The site on this Mth938-like domain-containing protein from Alphaproteobacteria poses a problem of mixed chemistry. A helix and neighbouring strands present hydrophobic side chains among arginines and glutamates, so a binder must cover greasy surface while accommodating charges of both signs. All structures and changes in binding described here are predictions, not measurements.

Target sequence: MDITPLIPSGRQIVKGYGDGGFTISGIRWEGSVLVLPDRTQSWGVTELSQVTEESLSPILNLAERPRLLLLGCGQRMALVPAALRMALRQAGITLELMDTGGACRTYNVLVSEERSVAAALIAV

The starting binder, a helical miniprotein of 66 residues: HTELERFLKSQGGEFEDRLIVAFFKGKDFAREFLSEGVPKEKVERVYNQADAWIKKRYPQFVNLLQ

Backbone model:
């Protein structure tokens, strides 16, 4: 069997975004998502003001937490509370905010460079 | 080595991640690095090197839409 170089098993790549969802690793996801190192899952957050430490618990509860979390803010820019940013930093996670499209593109580059990254993406 | 690579090394091991993030933030790229004391002309050179590198290596991700 000819084994073509592939993205490592379980690695997620965003193939598209918009129309209220995402196409990630061949699956259409409606609504917001958390993109973890080896899986994607639905995320009940629809706007930045709803993001909390608890809403990010799937990332915080990982056995090996990412060093960087990209938060795709949707279409509206808002501030993340300093307490949330500090809580993530204390867990070893740097939080970076960007619009959802930018977050998707940034995530794809970083995961392809084998960086320790996850994404929390609000649908647009 | 370019000024981009030297700047990345000066910011610690994860700075490549920060640079890629800043590039995709678009118009806020310069503000982030200027606030860290990087001279404006170096920020412009770093941006152009990052732009060329990303577009050459990951063209499929630069134009991700829909």
């Amino acid at each position: 069997m000819d084994i073509t170089p592939l993205i490592p098993s379980g690695r997620q790549i965003v193939k598209g975004y918009g129309d209220g969802g995402f196409t990630i690793s061949g699956i259409r996801w409606e609504g917001s998502v958390l993109v973890l190192p080896d899986r994607t899952q639905s995320w009940g957050v629809t706007e930045l003001s709803q993001v909390t430490e608890e809403s990010l618990s799937p990332i915080l509860n990982l056995a090996e937490r990412p060093r960087l979390l990209l938060l795709g803010c949707g279409q509206r820019m808002a501030l993340v509370p300093a307490a949330l940013r500090m809580a993530l930093r204390q867990a070893g996670i740097t939080l970076e905010l960007m619009d959802t499209g930018g977050a998707c593109r940034t995530y794809n580059v970083l995961v392809s460079e084998e960086r320790s990254v996850a994404a929390a993406l609000i649908a647009v | 080595h370019t000024e981009l690579e030297r700047f990345l090394k000066s910011q610690g091991g994860e700075f490549e991640d920060r640079l890629i993030v800043a590039f995709f933030k678009g118009k806020d790229f310069a503000r982030e690095f200027l606030s860290e004391g990087v001279p404006k002309e170096k920020v412009e050179r770093v941006y152009n090197q990052a732009d060329a590198w990303i577009k050459k290596r990951y063209p499929q991700f630069v134009n991700l839409l829909q």

Each round makes its substitutions in the binder, working from the best design so far.

## Round 1: E32R

E32, in the binder's third helix, lies near a like charge, the target's E96. Arginine is expected to leave affinity about the same. It forms a salt bridge with E96, but solvent may screen the pair too well for that to matter.

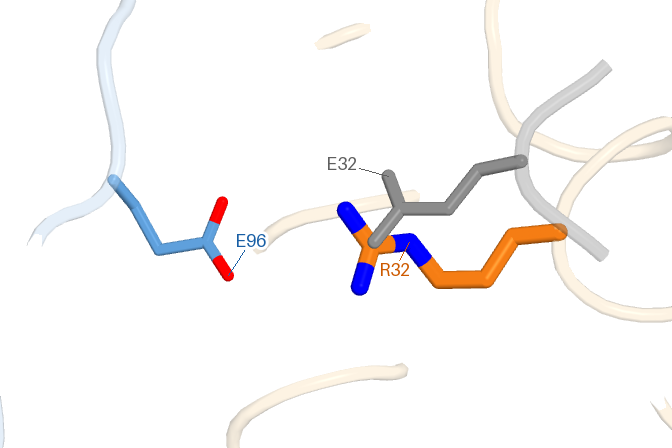
E32R beside target E96, with the old side chain gray, the new one orange and the target blue. These views use one predicted model apiece and draw its polar contacts as dashes; the text counts only contacts that most of the models share.

## Round 2: F24I

F24, in the second helix, rests against R105, T106 and V109 of the target's helix. Isoleucine is predicted to bind far worse. The complex cannot be modelled reliably, but a shorter, branched side chain probably fails to cover what the flat ring covers.

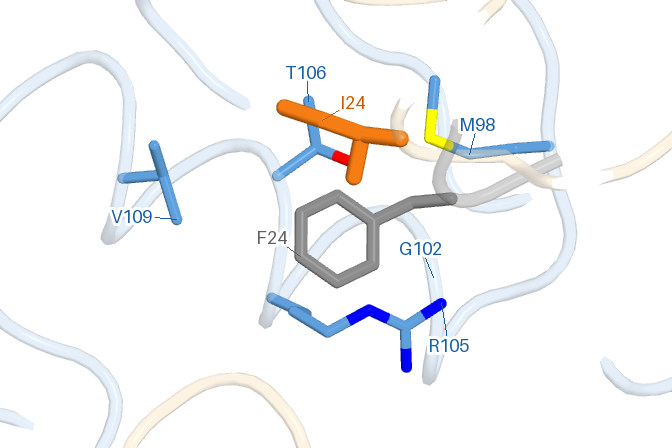
F24I with target M98, G102, R105, T106 and V109.

## Round 3: D17L and W53Y

D17 touches the target's L110 and pairs with its R115, while W53 leans on target E113. Predicted binding hardly moves. Leucine keeps the L110 contact and tyrosine hydrogen-bonds to E113, perhaps offsetting two lost salt bridges, the one to R115 and another from binder R57 to E113.

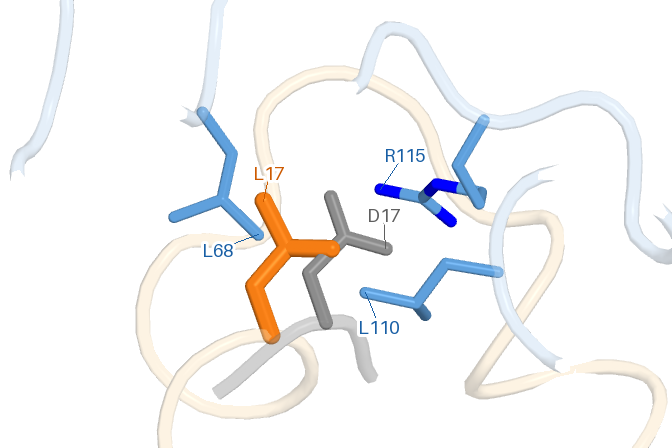
D17L with target L68, L110 and R115.

## Round 4: D17E and F24L

The aspartate paired with target R115 grows longer, and the ring on the target helix becomes leucine. Together they are expected to reduce affinity. No dependable pose emerges; round 2 casts suspicion on the missing ring, though glutamate may contribute.

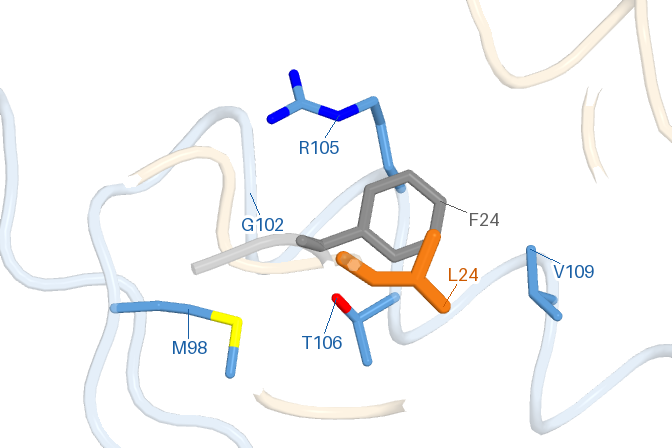
F24L near target R105, T106 and V109.

## Round 5: K25R and L64Q

K25 pairs with target E96 and touches M98. L64, in the binder's tail, lies against target V14 through Y17, C104 and R105. The variant is level by the score. Glutamine only grazes the target, but arginine keeps lysine's contacts and hydrogen-bonds to the backbone of target L97. Binder E16 also pairs with target R115, and binder L65 settles on Y17, so gains may balance losses.

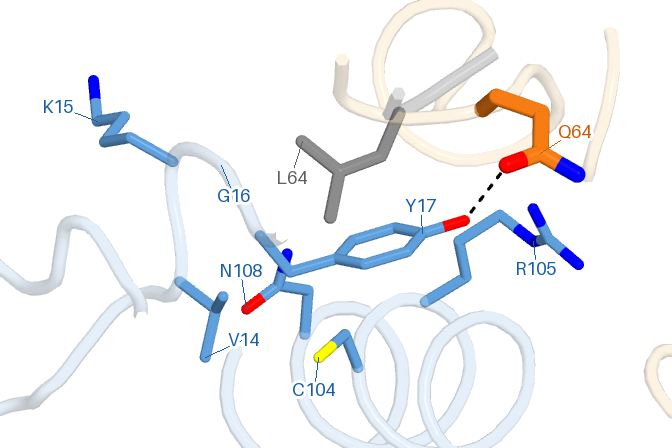
L64Q with target V14 through Y17, C104, R105 and N108.

## Round 6: F24Q and Q66D

F24 sits on the target helix, whereas the terminal Q66 merely brushes target G16, Y17 and G18. This pair is predicted to diminish binding sharply. With no trustworthy structure, my inference is that a polar amide replaces the ring poorly, although Q66D cannot be cleared.

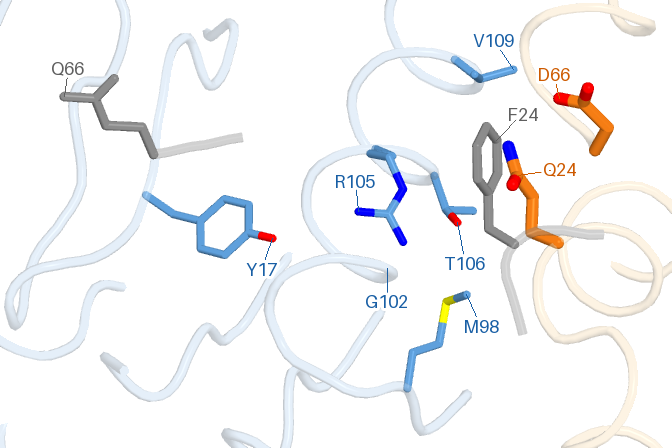
F24Q and Q66D with target Y17, R105, T106 and V109.

## Round 7: F24R

A long, positive side chain replaces the ring lying on target R105, T106 and V109. The variant is predicted to bind worse. Its placement is uncertain, but it plausibly gives up hydrophobic contact while bringing like charge toward R105.

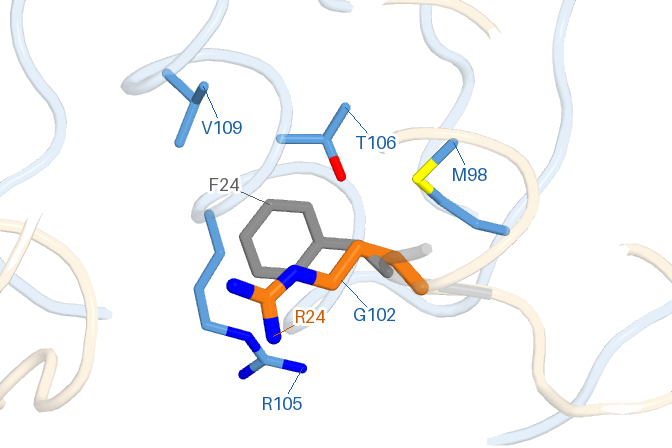
F24R among target M98, G102, R105, T106 and V109.

## Round 8: F24D and L64Y

Both original residues touch target R105, with F24 also reaching V109 and L64 reaching Y17. The result is inferior by the score, and its pose is unresolved. Aspartate might in principle pair with R105, but probably cannot replace the ring's packing; tyrosine's share is unknown.

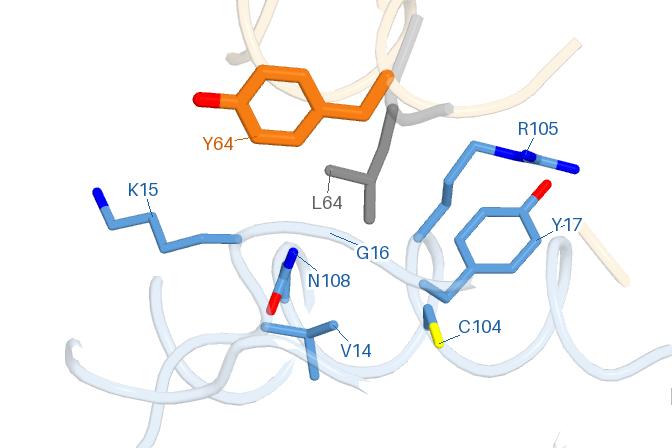
L64Y laid onto the earlier design's pose, near target Y17, C104 and R105.

## Round 9: L65Y

L65 skims target G16 and Y17. Tyrosine makes no appreciable difference to expected affinity. It too only grazes Y17, so its extra bulk seems unused, although a salt bridge appears between binder E16 and target R115.

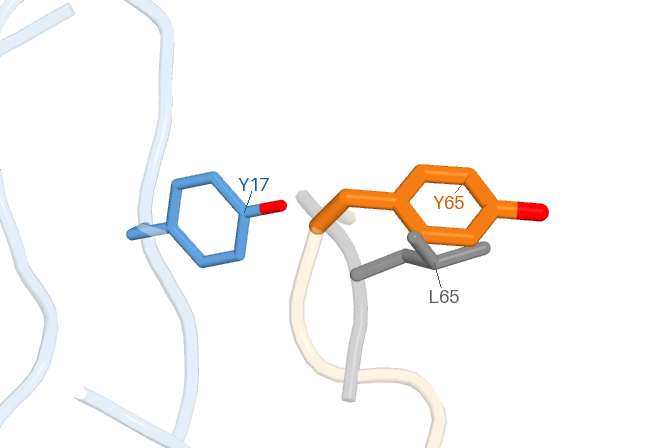
L65Y beside target Y17.

## Round 10: D17R

This reverses the charge of the residue that touches target L110 and pairs with R115. A large drop in affinity is predicted, with no reliable pose. Since leucine is tolerated here in round 3, repulsion from R115 or crowding is a likelier cause than the lost salt bridge alone.

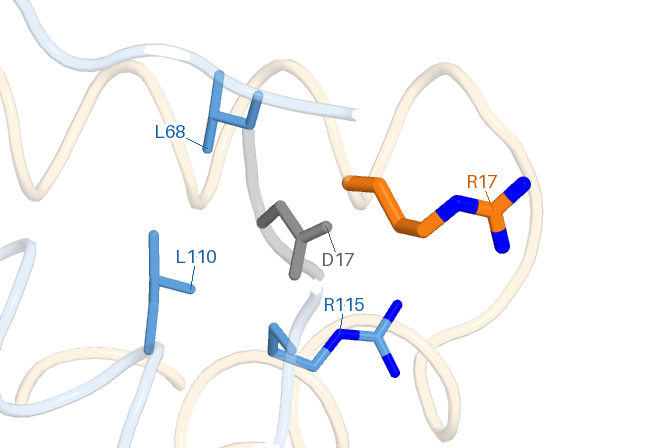
D17R laid onto the earlier design's pose, with target L68, L110 and R115.

## Round 11: E16F

In the starting binder, still the best design so far, E16 of the second helix makes only glancing contact with target R115. Phenylalanine is predicted to boost binding greatly and is carried forward. Its ring lies against target L110, E113 and R115, probably burying the leucine and the carbon stems of the charged residues. Binder I20 gains target T106, while binder D17 leaves L110.

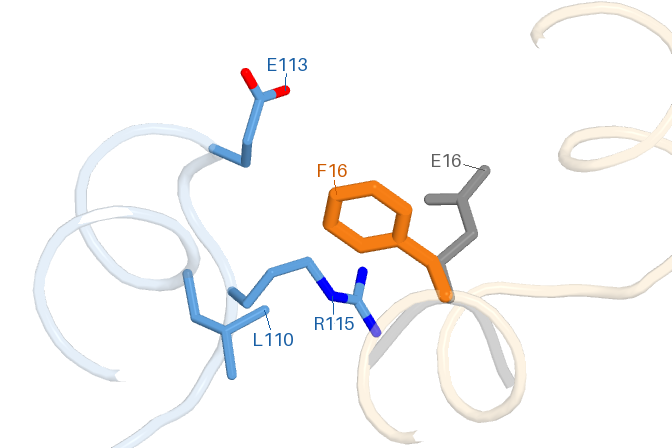
E16F with target L110, E113 and R115.

## Round 12: E14D and F16L

E14 forms a salt bridge with target R67, and F16 covers target L110, E113 and R115. Shortening both is expected to reduce affinity severely. The bridge disappears, leucine reaches only R115, and binder I20 and V21 lose target T106. Lost reach is a plausible cause at either position.

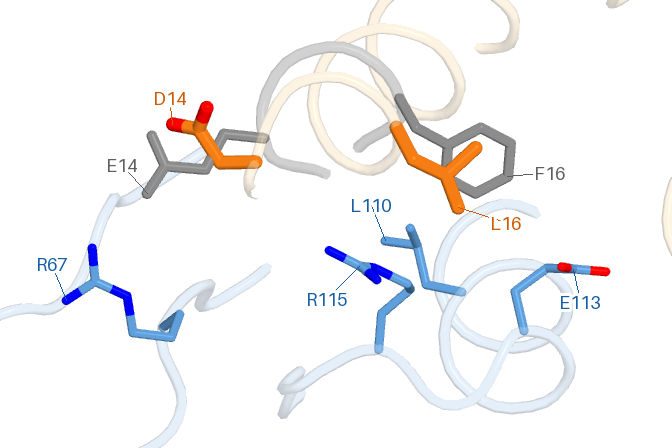
F16L and E14D with target R67, L110, E113 and R115.

## Round 13: V62Q

V62, in the fifth helix, hydrogen-bonds through its backbone to target R105. Glutamine is about equal by the score and is not kept. Binder positions 62 and 64 lose their bonds to R105, while L64 and Q66 gain backbone bonds to target Y17, apparently an even exchange.

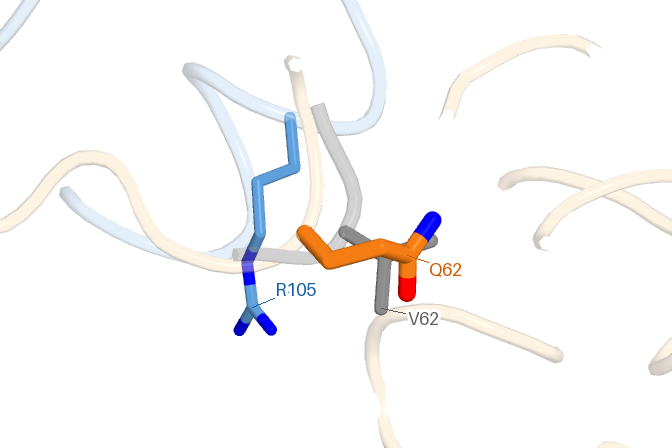
V62Q beside target R105.

## Round 14: G37Y and L65H

G37, in the third helix, has no persistent target contact, and L65 just brushes target Y17. The pair is expected to enhance affinity, and both are kept. Tyrosine makes no lasting contact either, and histidine only skims Y17 and R105. Binder F61 gains target S112, but binder F16, V21 and W53 lose some packing. The contacts do not explain the gain.

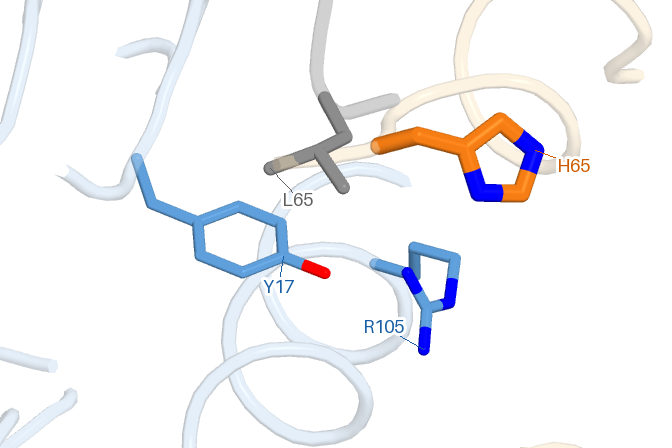
L65H with target Y17 and R105.

## Round 15: F7L

F7 belongs to the first helix and has no stable contact with the target. Leucine is predicted to bind better and joins the best design so far. It also stays off the interface, though binder F16 regains target R115. An adjustment of the binder's own packing is possible, but conjectural.

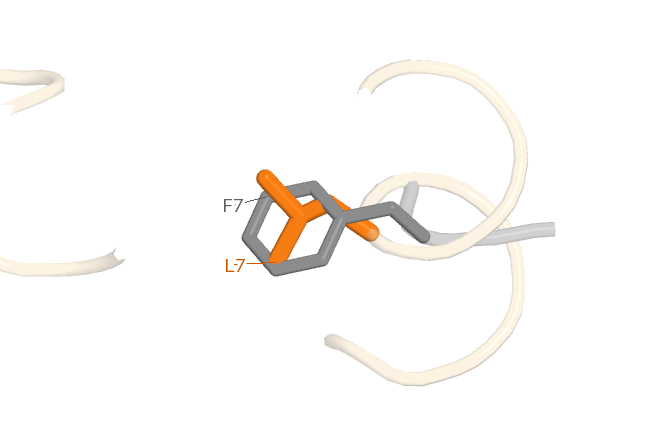
F7L, with no target residue close enough to draw.

## Round 16: G13S and F24L

The backbone of G13 hydrogen-bonds to target R115, and F24 spans target R105, T106 and V109. These substitutions are predicted to diminish binding and are dropped. Serine adds a hydrogen bond to R115, but leucine misses V109, and binder L64 loses its packing against target C104 and R105. The absent ring is again the likely, though not isolated, cause.

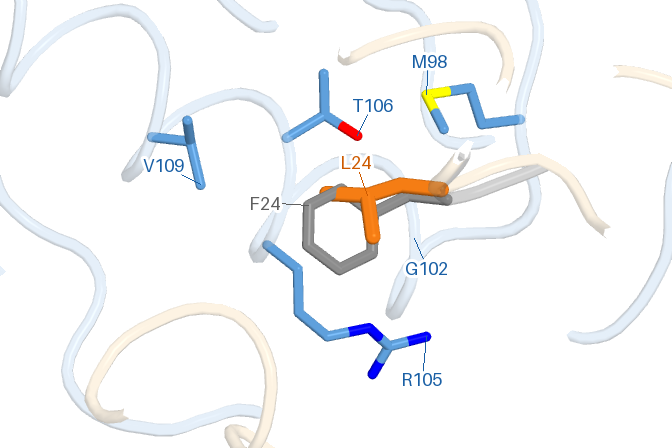
F24L with target M98, G102, R105, T106 and V109.

## Round 17: K25L and L64K

K25 engages target E96 and M98, while L64 nestles among target V14, K15, Y17, C104 and R105. The swap is inferior by the score. Leucine keeps M98 but forfeits the salt bridge, lysine scarcely meets R105, and binder Q66 loses target G18. Unlike round 5, position 25 seems to offer nothing to offset the lost tail packing.

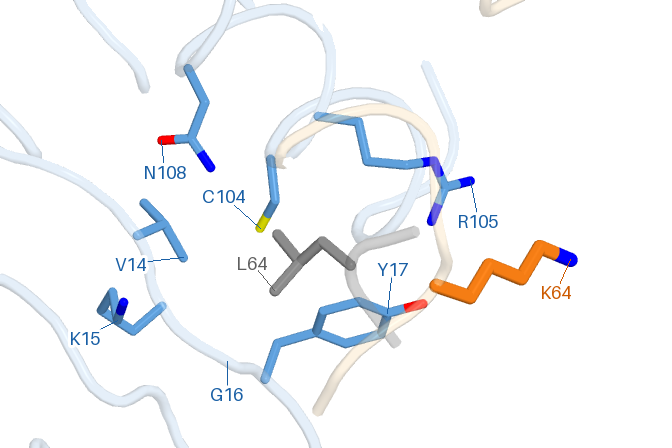
L64K with target V14 through Y17, C104, R105 and N108.

## The resulting design and the target's preferences

The best design overall comes from round 15, carries F7L, E16F, G37Y and L65H, and is predicted to bind far better than the start.

Its sequence: HTELERLLKSQGGEFFDRLIVAFFKGKDFAREFLSEYVPKEKVERVYNQADAWIKKRYPQFVNLHQ

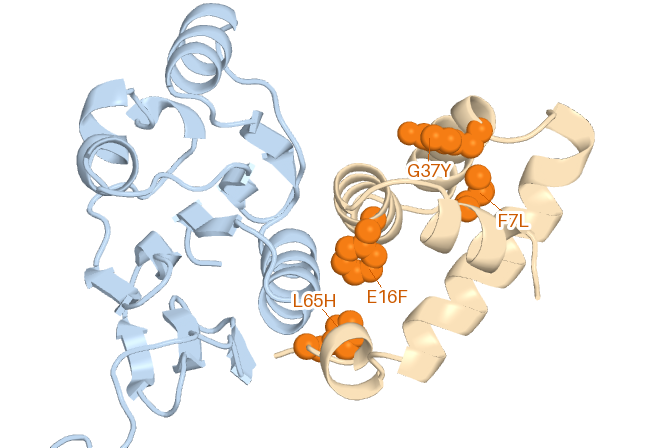
The final complex, with the target pale blue, the binder pale orange and side chains that differ from the start as orange spheres.

The predictions favor two phenylalanines on the binder's second helix: F16 over target L110, E113 and R115, and F24 over target R105, T106 and V109. Every variant that replaces either ring ranks lower, though other aromatics are untested. Binder I20, Y58 and F61 complete the hydrophobic cover around target V109, but are never varied.

Around this core, the favored design matches the target's charges, with binder D17 facing R115, K25 facing E96 and R57 facing E113. Individual salt bridges appear negotiable, and adding one from position 32 brings no predicted gain. In the tail, leucine packs well at 64, although glutamine is tolerated alongside K25R. The gains from F7L and the G37Y and L65H pair suggest that positions with little or no target contact also deserve attention.

Above all, the predictions argue against a positive charge at binder position 17, aliphatic or polar replacements at 24, shortening 14 and 16 together, and giving up both the charge at 25 and the packing at 64.